Q: The target is a DUF6669 family protein from Pygmaiobacter massiliensis, with this sequence: MQAQTFYTVKGVLPKGFVGHIAYSTVLPKAITGVQLKFVFDKKNLLEDEESFHDECVQTLAAQAPKLVPTQELIDHFCASAKTEINVSVFFDDYCAGSAHRNSAEKEFFITPTAASEGFTPCQPCGVARVVLHVLNVLNDETAYTLTMEEYKQ

The starting minibinder is: MEDIELFIKLSKGKTGEVSRKDGRIYLDFDPDPKTVKEVMAVIKAEIEKNRKNPELLVVLLSLYFVVSRIFG

Predicted complex (target, then binder):
């Protein structure tokens, strides 16, 4: 039996984007489960480290004014920089859950009897809505792909 | 994206603020490790409470992400 991809979207994000992006599709009839794969590139900083260091110092000063940053804290803040995108899934009005993981590749499934970490087992039905929560984009032209397919055991 | 203000009751009768207003994040709490843990726990609880509201969820996740980067 072949797994069938029934939904694929691709997108590109500019540096500094923060927000959410929603994709909706009608699920195939009689579907027994869904498997999703979400992948993005350029997770780590690609541009000049010195100008990024200056940005980090300014960000810390603006966002945490009570904090007197040591060089160690500034170095940590710069080195921890990454692009982060989390994924939530809804079936009609029902929230199935979210993948909140620090990875550029996320793969998870939802069935009536079992689901990946962060999701509740439920019957996939109706309109699936996948929400990308874009928390930070370090690099211009960061590309992503989202695929949905029927989950077969 | 929505504005949010979290006023957090901390140990020893202190209050902390974590907010996003007009696209700007503002963190107003003493940055000792115990207070940071308390602040992050409150943000995490708000995330769980609001999992069904994408508009609020992205704001809360953004706050958690920033606090985690600065203090984690």
């Amino acid at each position: 039996m072949q797994a069938q991809t029934f939904y694929t979207v691709k997108g590109v994000l500019p540096k500094g984007f923060v927000g959410h992006i929603a994709y909706s599709t009608v699920l195939p009839k009689a579907i027994t489960g869904v498997q999703l794969k979400f992948v993005f590139d350029k997770k780590n900083l690609l541009e000049d480290e010195e100008s990024f260091h200056d940005e980090c110092v300014q960000t810390l000063a603006a966002q945490a004014p009570k904090l007197v940053p040591t060089q160690e804290l500034i170095d940590h803040f710069c080195a921890s920089a990454k692009t982060e995108i989390n994924v939530s899934v809804f079936f009609d009005d029902y929230c199935a859950g979210s993948a909140h993981r620090n990875s550029a590749e996320k793969e998870f499934f939802i069935t009536p009897t079992a689901a990946s970490e962060g999701f509740t087992p439920c019957q996939p039905c109706g309109v699936a809505r996948v929400v990308l929560h874009v928390l930070n984009v370090l690099n211009d032209e960061t590309a992503y792909t989202l695929t949905m397919e029927e989950y077969k055991q | 994206m929505e504005d949010i203000e979290l006023f957090i009751k901390l140990s020893k009768g202190k209050t902390g603020e974590v907010s996003r207003k007009d696209g700007r994040i503002y963190l107003d709490f003493d940055p000792d490790p115990k207070t940071v843990k308390e602040v992050m726990a409150v943000i995490k609880a708000e995330i769980e409470k609001n999992r069904k509201n994408p508009e609020l969820l992205v704001v809360l996740l953004s706050l958690y992400f920033v606090v985690s980067r600065i203090f984690g």

A: All structures and outcomes here come from computation rather than measurement.

Q: Does changing the binder's Lys44 to Glu, Phe65 to Asn and Val66 to Lys improve binding?

A: No, predicted binding worsens. In the binder's second helix, Phe65 lay against target Glu84, Leu135 and Asn136, and Val66 grazed Gln63; Lys44, in the first helix, had no stable contact. The variant cannot be placed reliably, and no single replacement can be blamed.

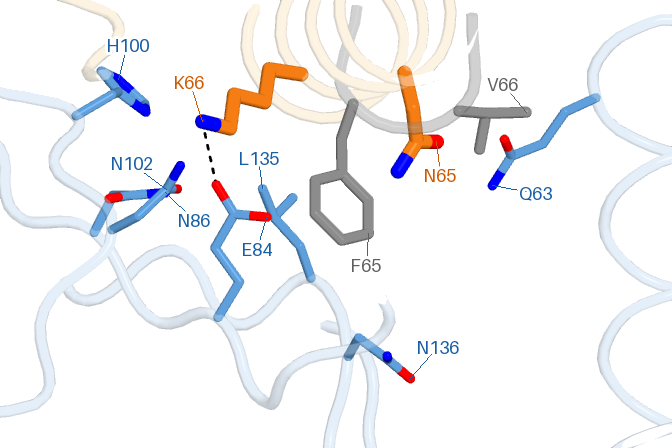
Phe65 to Asn and Val66 to Lys near target Gln63, Glu84 and Leu135, with old side chains gray, new ones orange and target residues blue. Throughout, dashed lines are the polar contacts of just the one model drawn; the text counts only contacts that most of the models share.

Q: Tell me whether Ser62 to Thr leaves binding better or worse.

A: Worse, by prediction. Ser62, in the second helix, only brushed target Val18 and Leu135. Adding a methyl group leaves the binder's placement uncertain, which those faint contacts do not explain.

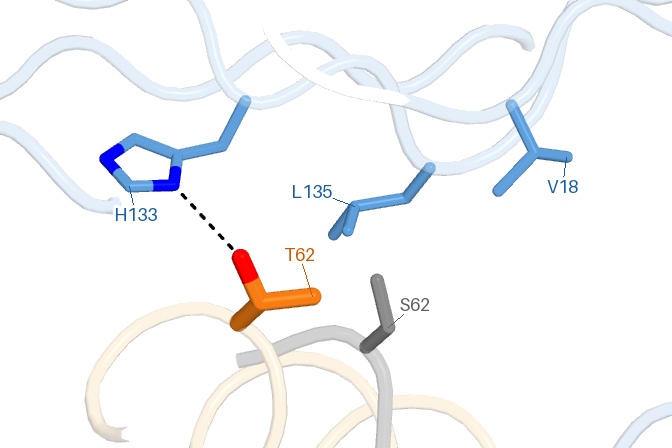
Ser62 to Thr beside target Val18, His133 and Leu135.

Q: How do Pro54 to Tyr, Val58 to Gly and Arg69 to Gly compare with the baseline?

A: This variant probably underperforms it. Pro54 touched target Phe90, Val58 met Gly19 and His133, and Arg69 lay against Phe77 and Ala81, hydrogen-bonding to Phe77's backbone. No dependable complex emerges. Two glycines may cost both contact and helix stability, though the effects are not separated.

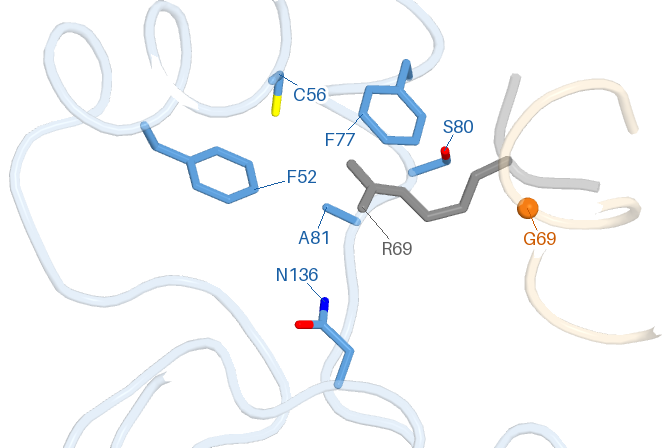
Arg69 to Gly near target Phe77, Ala81 and Asn136.

Q: How does Phe65 to Asn alone alter recognition?

A: Predicted recognition worsens, again without a reliable arrangement. Small, polar asparagine likely cannot replace the ring's cover over target Leu135 and its neighbours. This replacement is enough to hurt without the other two from the first variant.

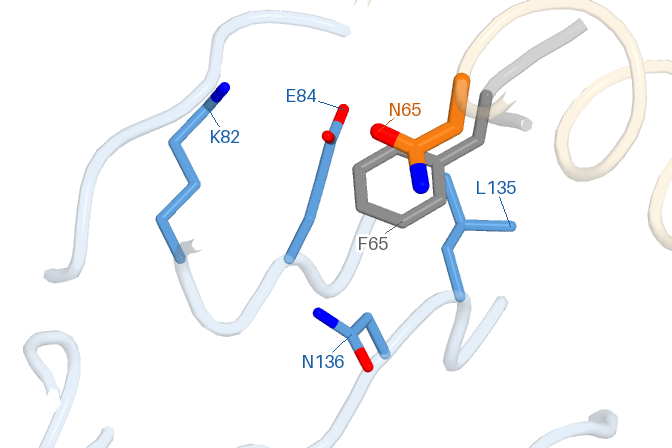
Phe65 to Asn beside target Glu84, Leu135 and Asn136.

Q: After Tyr26 to Trp, Glu55 to Tyr and Phe71 to Ala, how well does it bind?

A: Probably less well. Tyr26, in the binder's third strand, rested against target Pro65, while Glu55 met His20 and Phe71 met Leu67. The variant's position is unresolved, so added bulk and the lost ring both remain possible causes.

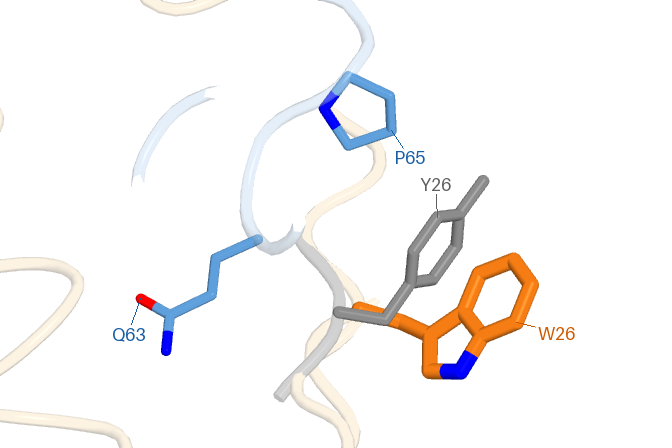
Tyr26 to Trp near target Gln63 and Pro65, with the variant laid onto the earlier pose.

Q: Does Arg24 to Lys improve binding?

A: No, it is predicted to be roughly neutral. This strand position keeps its positive charge and has no lasting target contact either way. Contacts appear elsewhere, including a hydrogen bond from Ser62 to target His133, but the starting design remains the baseline.

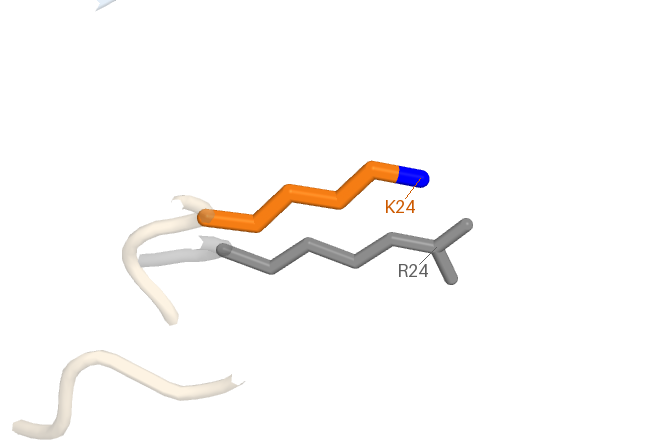
Arg24 to Lys, with the old binder laid onto the new pose and no target residue close enough to draw.

Q: Do Arg51 to Val, Leu61 to Val and Ile70 to Thr leave binding better or worse?

A: Worse, in the prediction. Loop residue Arg51 skimmed target Phe90 and Cys95, Leu61 lay against His133 and Leu135, and Ile70 against Leu60 and Phe77. No convincing complex forms. Shrinking two hydrophobic contacts could be responsible, but neither is tested alone.

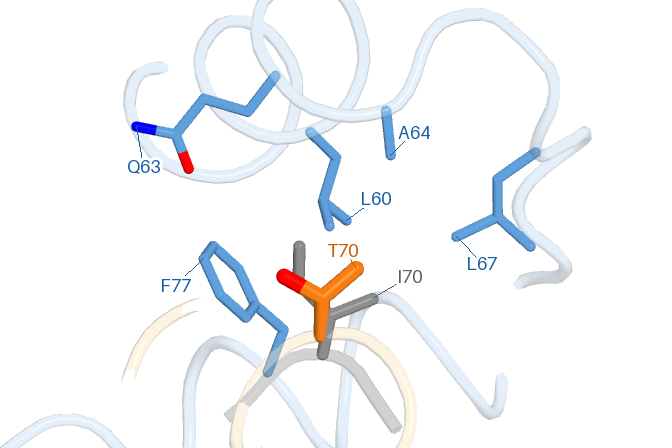
Ile70 to Thr near target Leu60 and Phe77, with the variant laid onto the earlier pose.

Q: Evaluate Leu57 to Ala against the baseline.

A: It probably outperforms it by a wide margin and becomes the baseline. Leu57, in the second helix, pressed against target His133; alanine meets Phe90 instead. Binder Arg51 gains contact with Cys95, Tyr64 reaches His100, and Ser62 hydrogen-bonds to His133. The smaller side chain seems to let the helix settle differently against the target's strands.

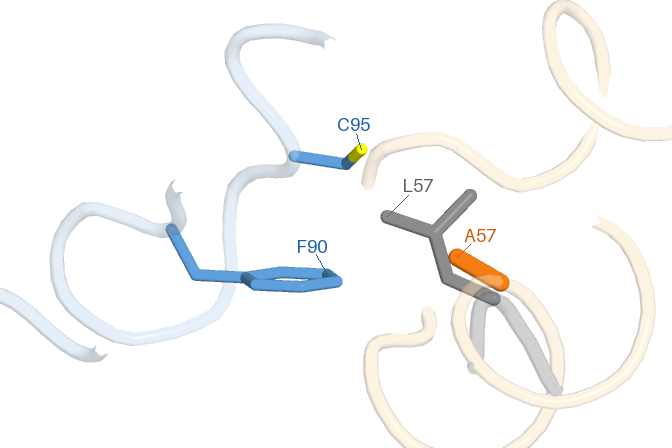
Leu57 to Ala near target Phe90 and Cys95, with the old binder laid onto the new pose.

Q: How does Arg69 to Phe alter recognition?

A: Predicted recognition improves, and the replacement stays. In the baseline, Arg69 hydrogen-bonded to target Gln63 and touched Phe77, Leu135 and Asn136. Phenylalanine gives up that bond but keeps those neighbours and also lies against Thr59, Gln63 and Glu84. A broad nonpolar ring plausibly fills this site between target helix and strands better.

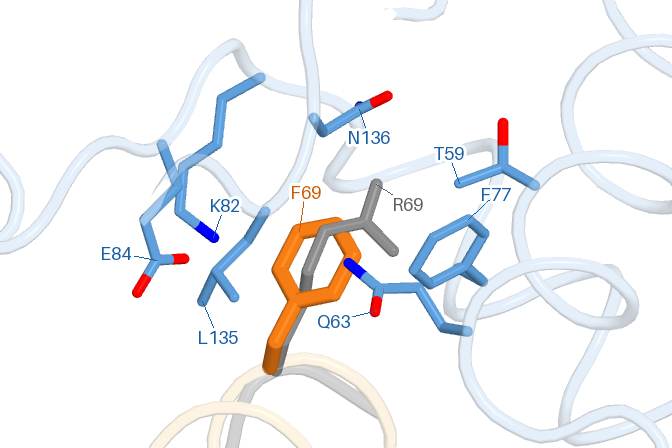
Arg69 to Phe among target Thr59, Gln63, Phe77 and Leu135.

Q: After Phe65 to Tyr, how well does it bind?

A: Probably far less well. In the baseline, Phe65 nestles among target Asn86, Ser98, His100, His133 and Leu135. Tyrosine keeps these neighbours and hydrogen-bonds to Ser98, but binder Tyr64 loses His100 and Ile70 loses Leu67. The hydroxyl may crowd a snug site, though the contacts hardly explain so large a drop.

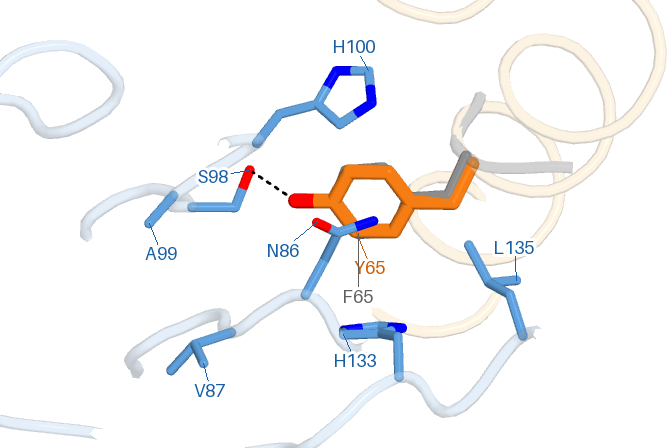
Phe65 to Tyr among target Asn86, Ser98, His100 and His133.

Q: Do Val58 to Glu and Ser62 to Thr together improve binding?

A: Yes, by prediction, and both are kept. Val58 touched target Phe90; glutamate forms a salt bridge with Arg129, hydrogen-bonds to His20 and lies against Val131. Thr62 retains the hydrogen bond that Ser62 by now makes to His20 and adds close contact with it. The charge pairing is a plausible benefit, but is not isolated. Threonine alone hurt the starting design, so its effect may depend on its surroundings.

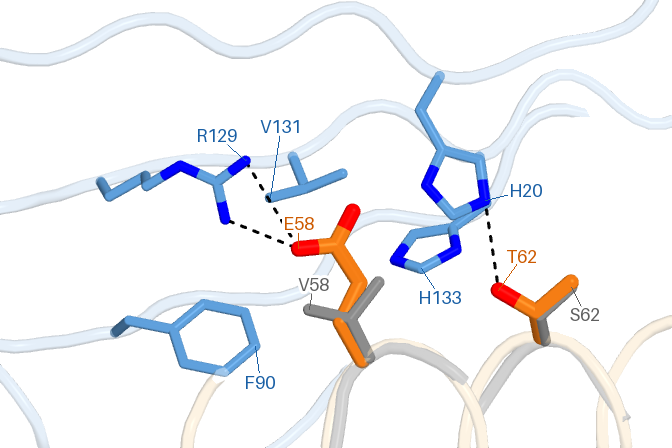
Val58 to Glu and Ser62 to Thr near target His20, Arg129 and Val131.

Q: Is binding better or worse with Leu27 to Arg?

A: Worse, as modelled. Leu27, in the third strand, sat against target Ala64, whereas arginine merely grazes Leu67 and Val68. Nearby contacts rearrange, and binder Arg51 loses a hydrogen bond to target Thr120. A charged group likely suits this nonpolar patch poorly.

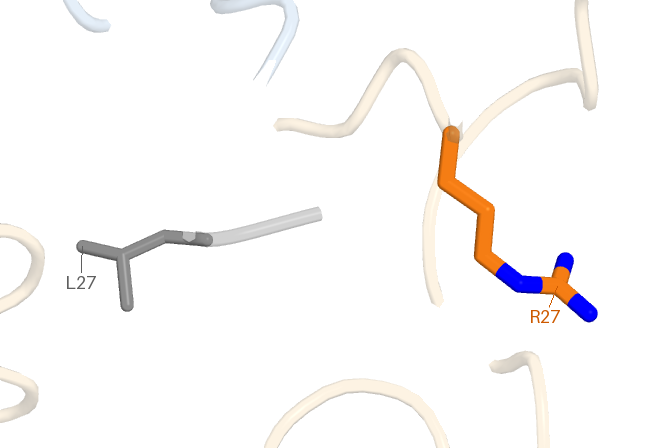
Leu27 to Arg, with the old binder laid onto the new pose and no target residue close enough to draw.

Q: Evaluate Ile25 to Leu against the baseline.

A: It probably underperforms. Ile25 lightly touched target Gln63, Ala64 and Pro65, and leucine makes firmer contact with Ala64. That does not explain the loss; perhaps the binder's strand prefers isoleucine's branching near the backbone.

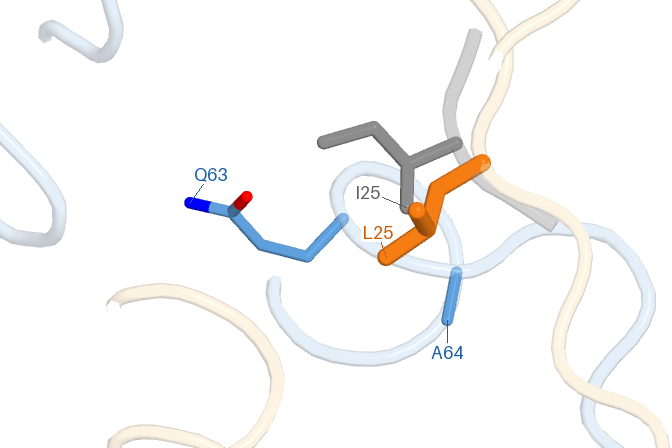
Ile25 to Leu beside target Gln63 and Ala64.

Q: How do Arg24 to Gln and Tyr26 to Arg alter recognition?

A: Predicted recognition is essentially unchanged, and neither is kept. Position 24 touches target Pro65 and position 26 touches Lys66, both before and after. These contacts with a target loop appear tolerant of different side chains.

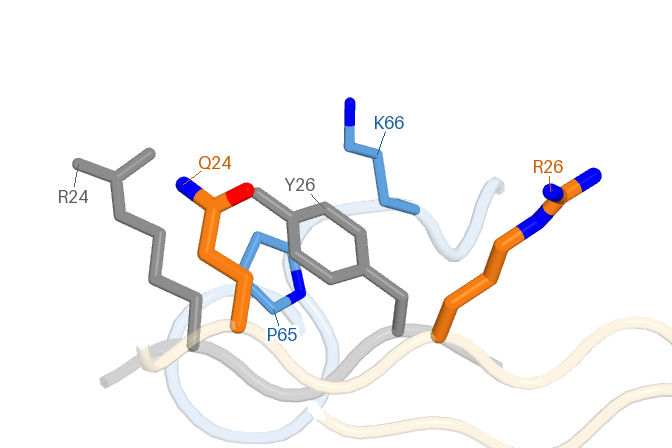
Arg24 to Gln and Tyr26 to Arg beside target Pro65 and Lys66.

Q: After Phe69 to Gln, how well does it bind?

A: Probably less well. Glutamine keeps target Leu135 but loses Thr59, Gln63, Phe77, Glu84 and Asn136. As with arginine, a flexible polar chain seems to fill this site less effectively than the ring.

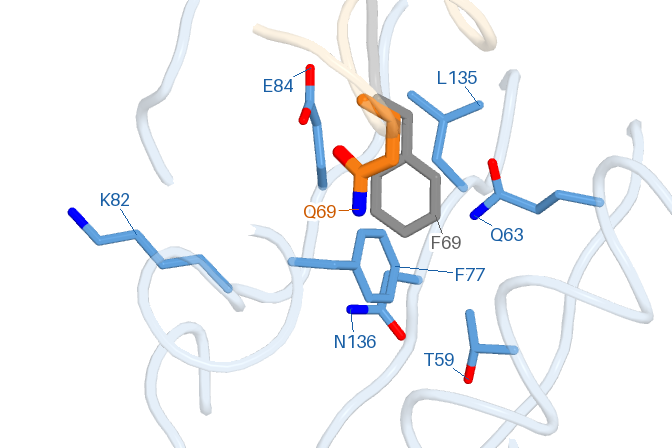
Phe69 to Gln among target Gln63, Phe77, Glu84 and Leu135.

Q: Does Phe65 to Ser improve binding?

A: No, predicted binding weakens. Serine hydrogen-bonds to target Asn86 and His100 and still touches Leu135, but loses Ser98 and His133, while binder Ser68 loses its bond to His100. Taken with asparagine and tyrosine, this suggests that a well-fitting nonpolar ring matters more here than hydrogen bonds.

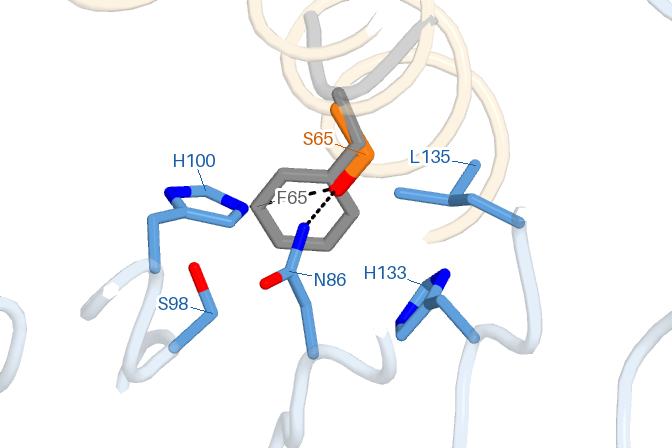
Phe65 to Ser among target Asn86, His100, His133 and Leu135.

Q: Do Arg24 to Lys, Pro54 to Ala and Gly72 to Gln leave binding better or worse?

A: Better, by prediction, and all are kept. Position 24 loses target Pro65, and terminal Gln72 retains glycine's backbone hydrogen bond to His76. Ala54 keeps proline's contacts with Phe90 and Asp93 and adds a backbone hydrogen bond to Asp93. Alanine has the backbone NH that proline lacks, which may help, though the credit cannot be assigned to one replacement.

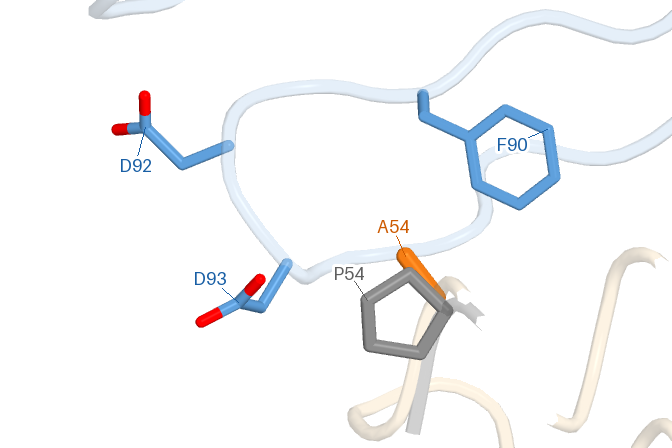
Pro54 to Ala near target Phe90, Asp92 and Asp93.

Q: Which design is best overall?

A: This last variant, which has a confidently modelled interface and is predicted to bind far better than the start: MEDIELFIKLSKGKTGEVSRKDGKIYLDFDPDPKTVKEVMAVIKAEIEKNRKNAELAEVLLTLYFVVSFIFQ

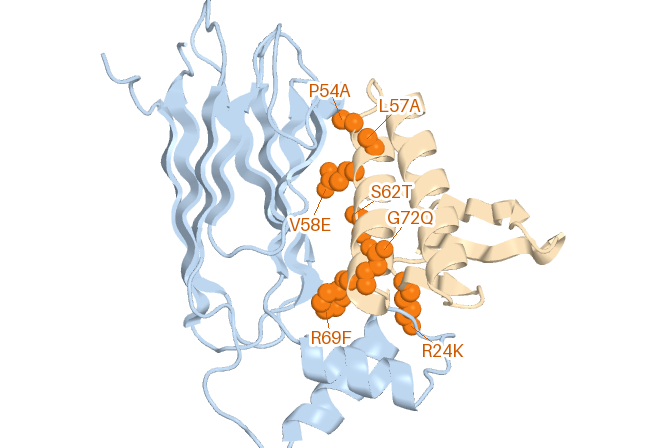
The final complex, with the target pale blue, the binder pale orange and side chains that differ from the start as orange spheres.

Q: What does this target want from a binder?

A: The predictions favor an interface carried by the binder's second helix. Phenylalanine suits position 65, against target His100, His133 and Leu135, and position 69, against Phe77 and Leu135. Small alanine suits position 57, near target Phe90 and Cys95.

With less certainty, since they arrive in combinations, they favor Glu58 facing target Arg129, Thr62 beside His20, and Ala54 bonding to Asp93's backbone. In the binder's strand, Ile25 and Leu27 are preferred near target Ala64, while positions 24 and 26 are more forgiving.

They argue against leucine's bulk at 57, arginine at 27, and polar replacements at 65 or 69, even ones that offer hydrogen bonds.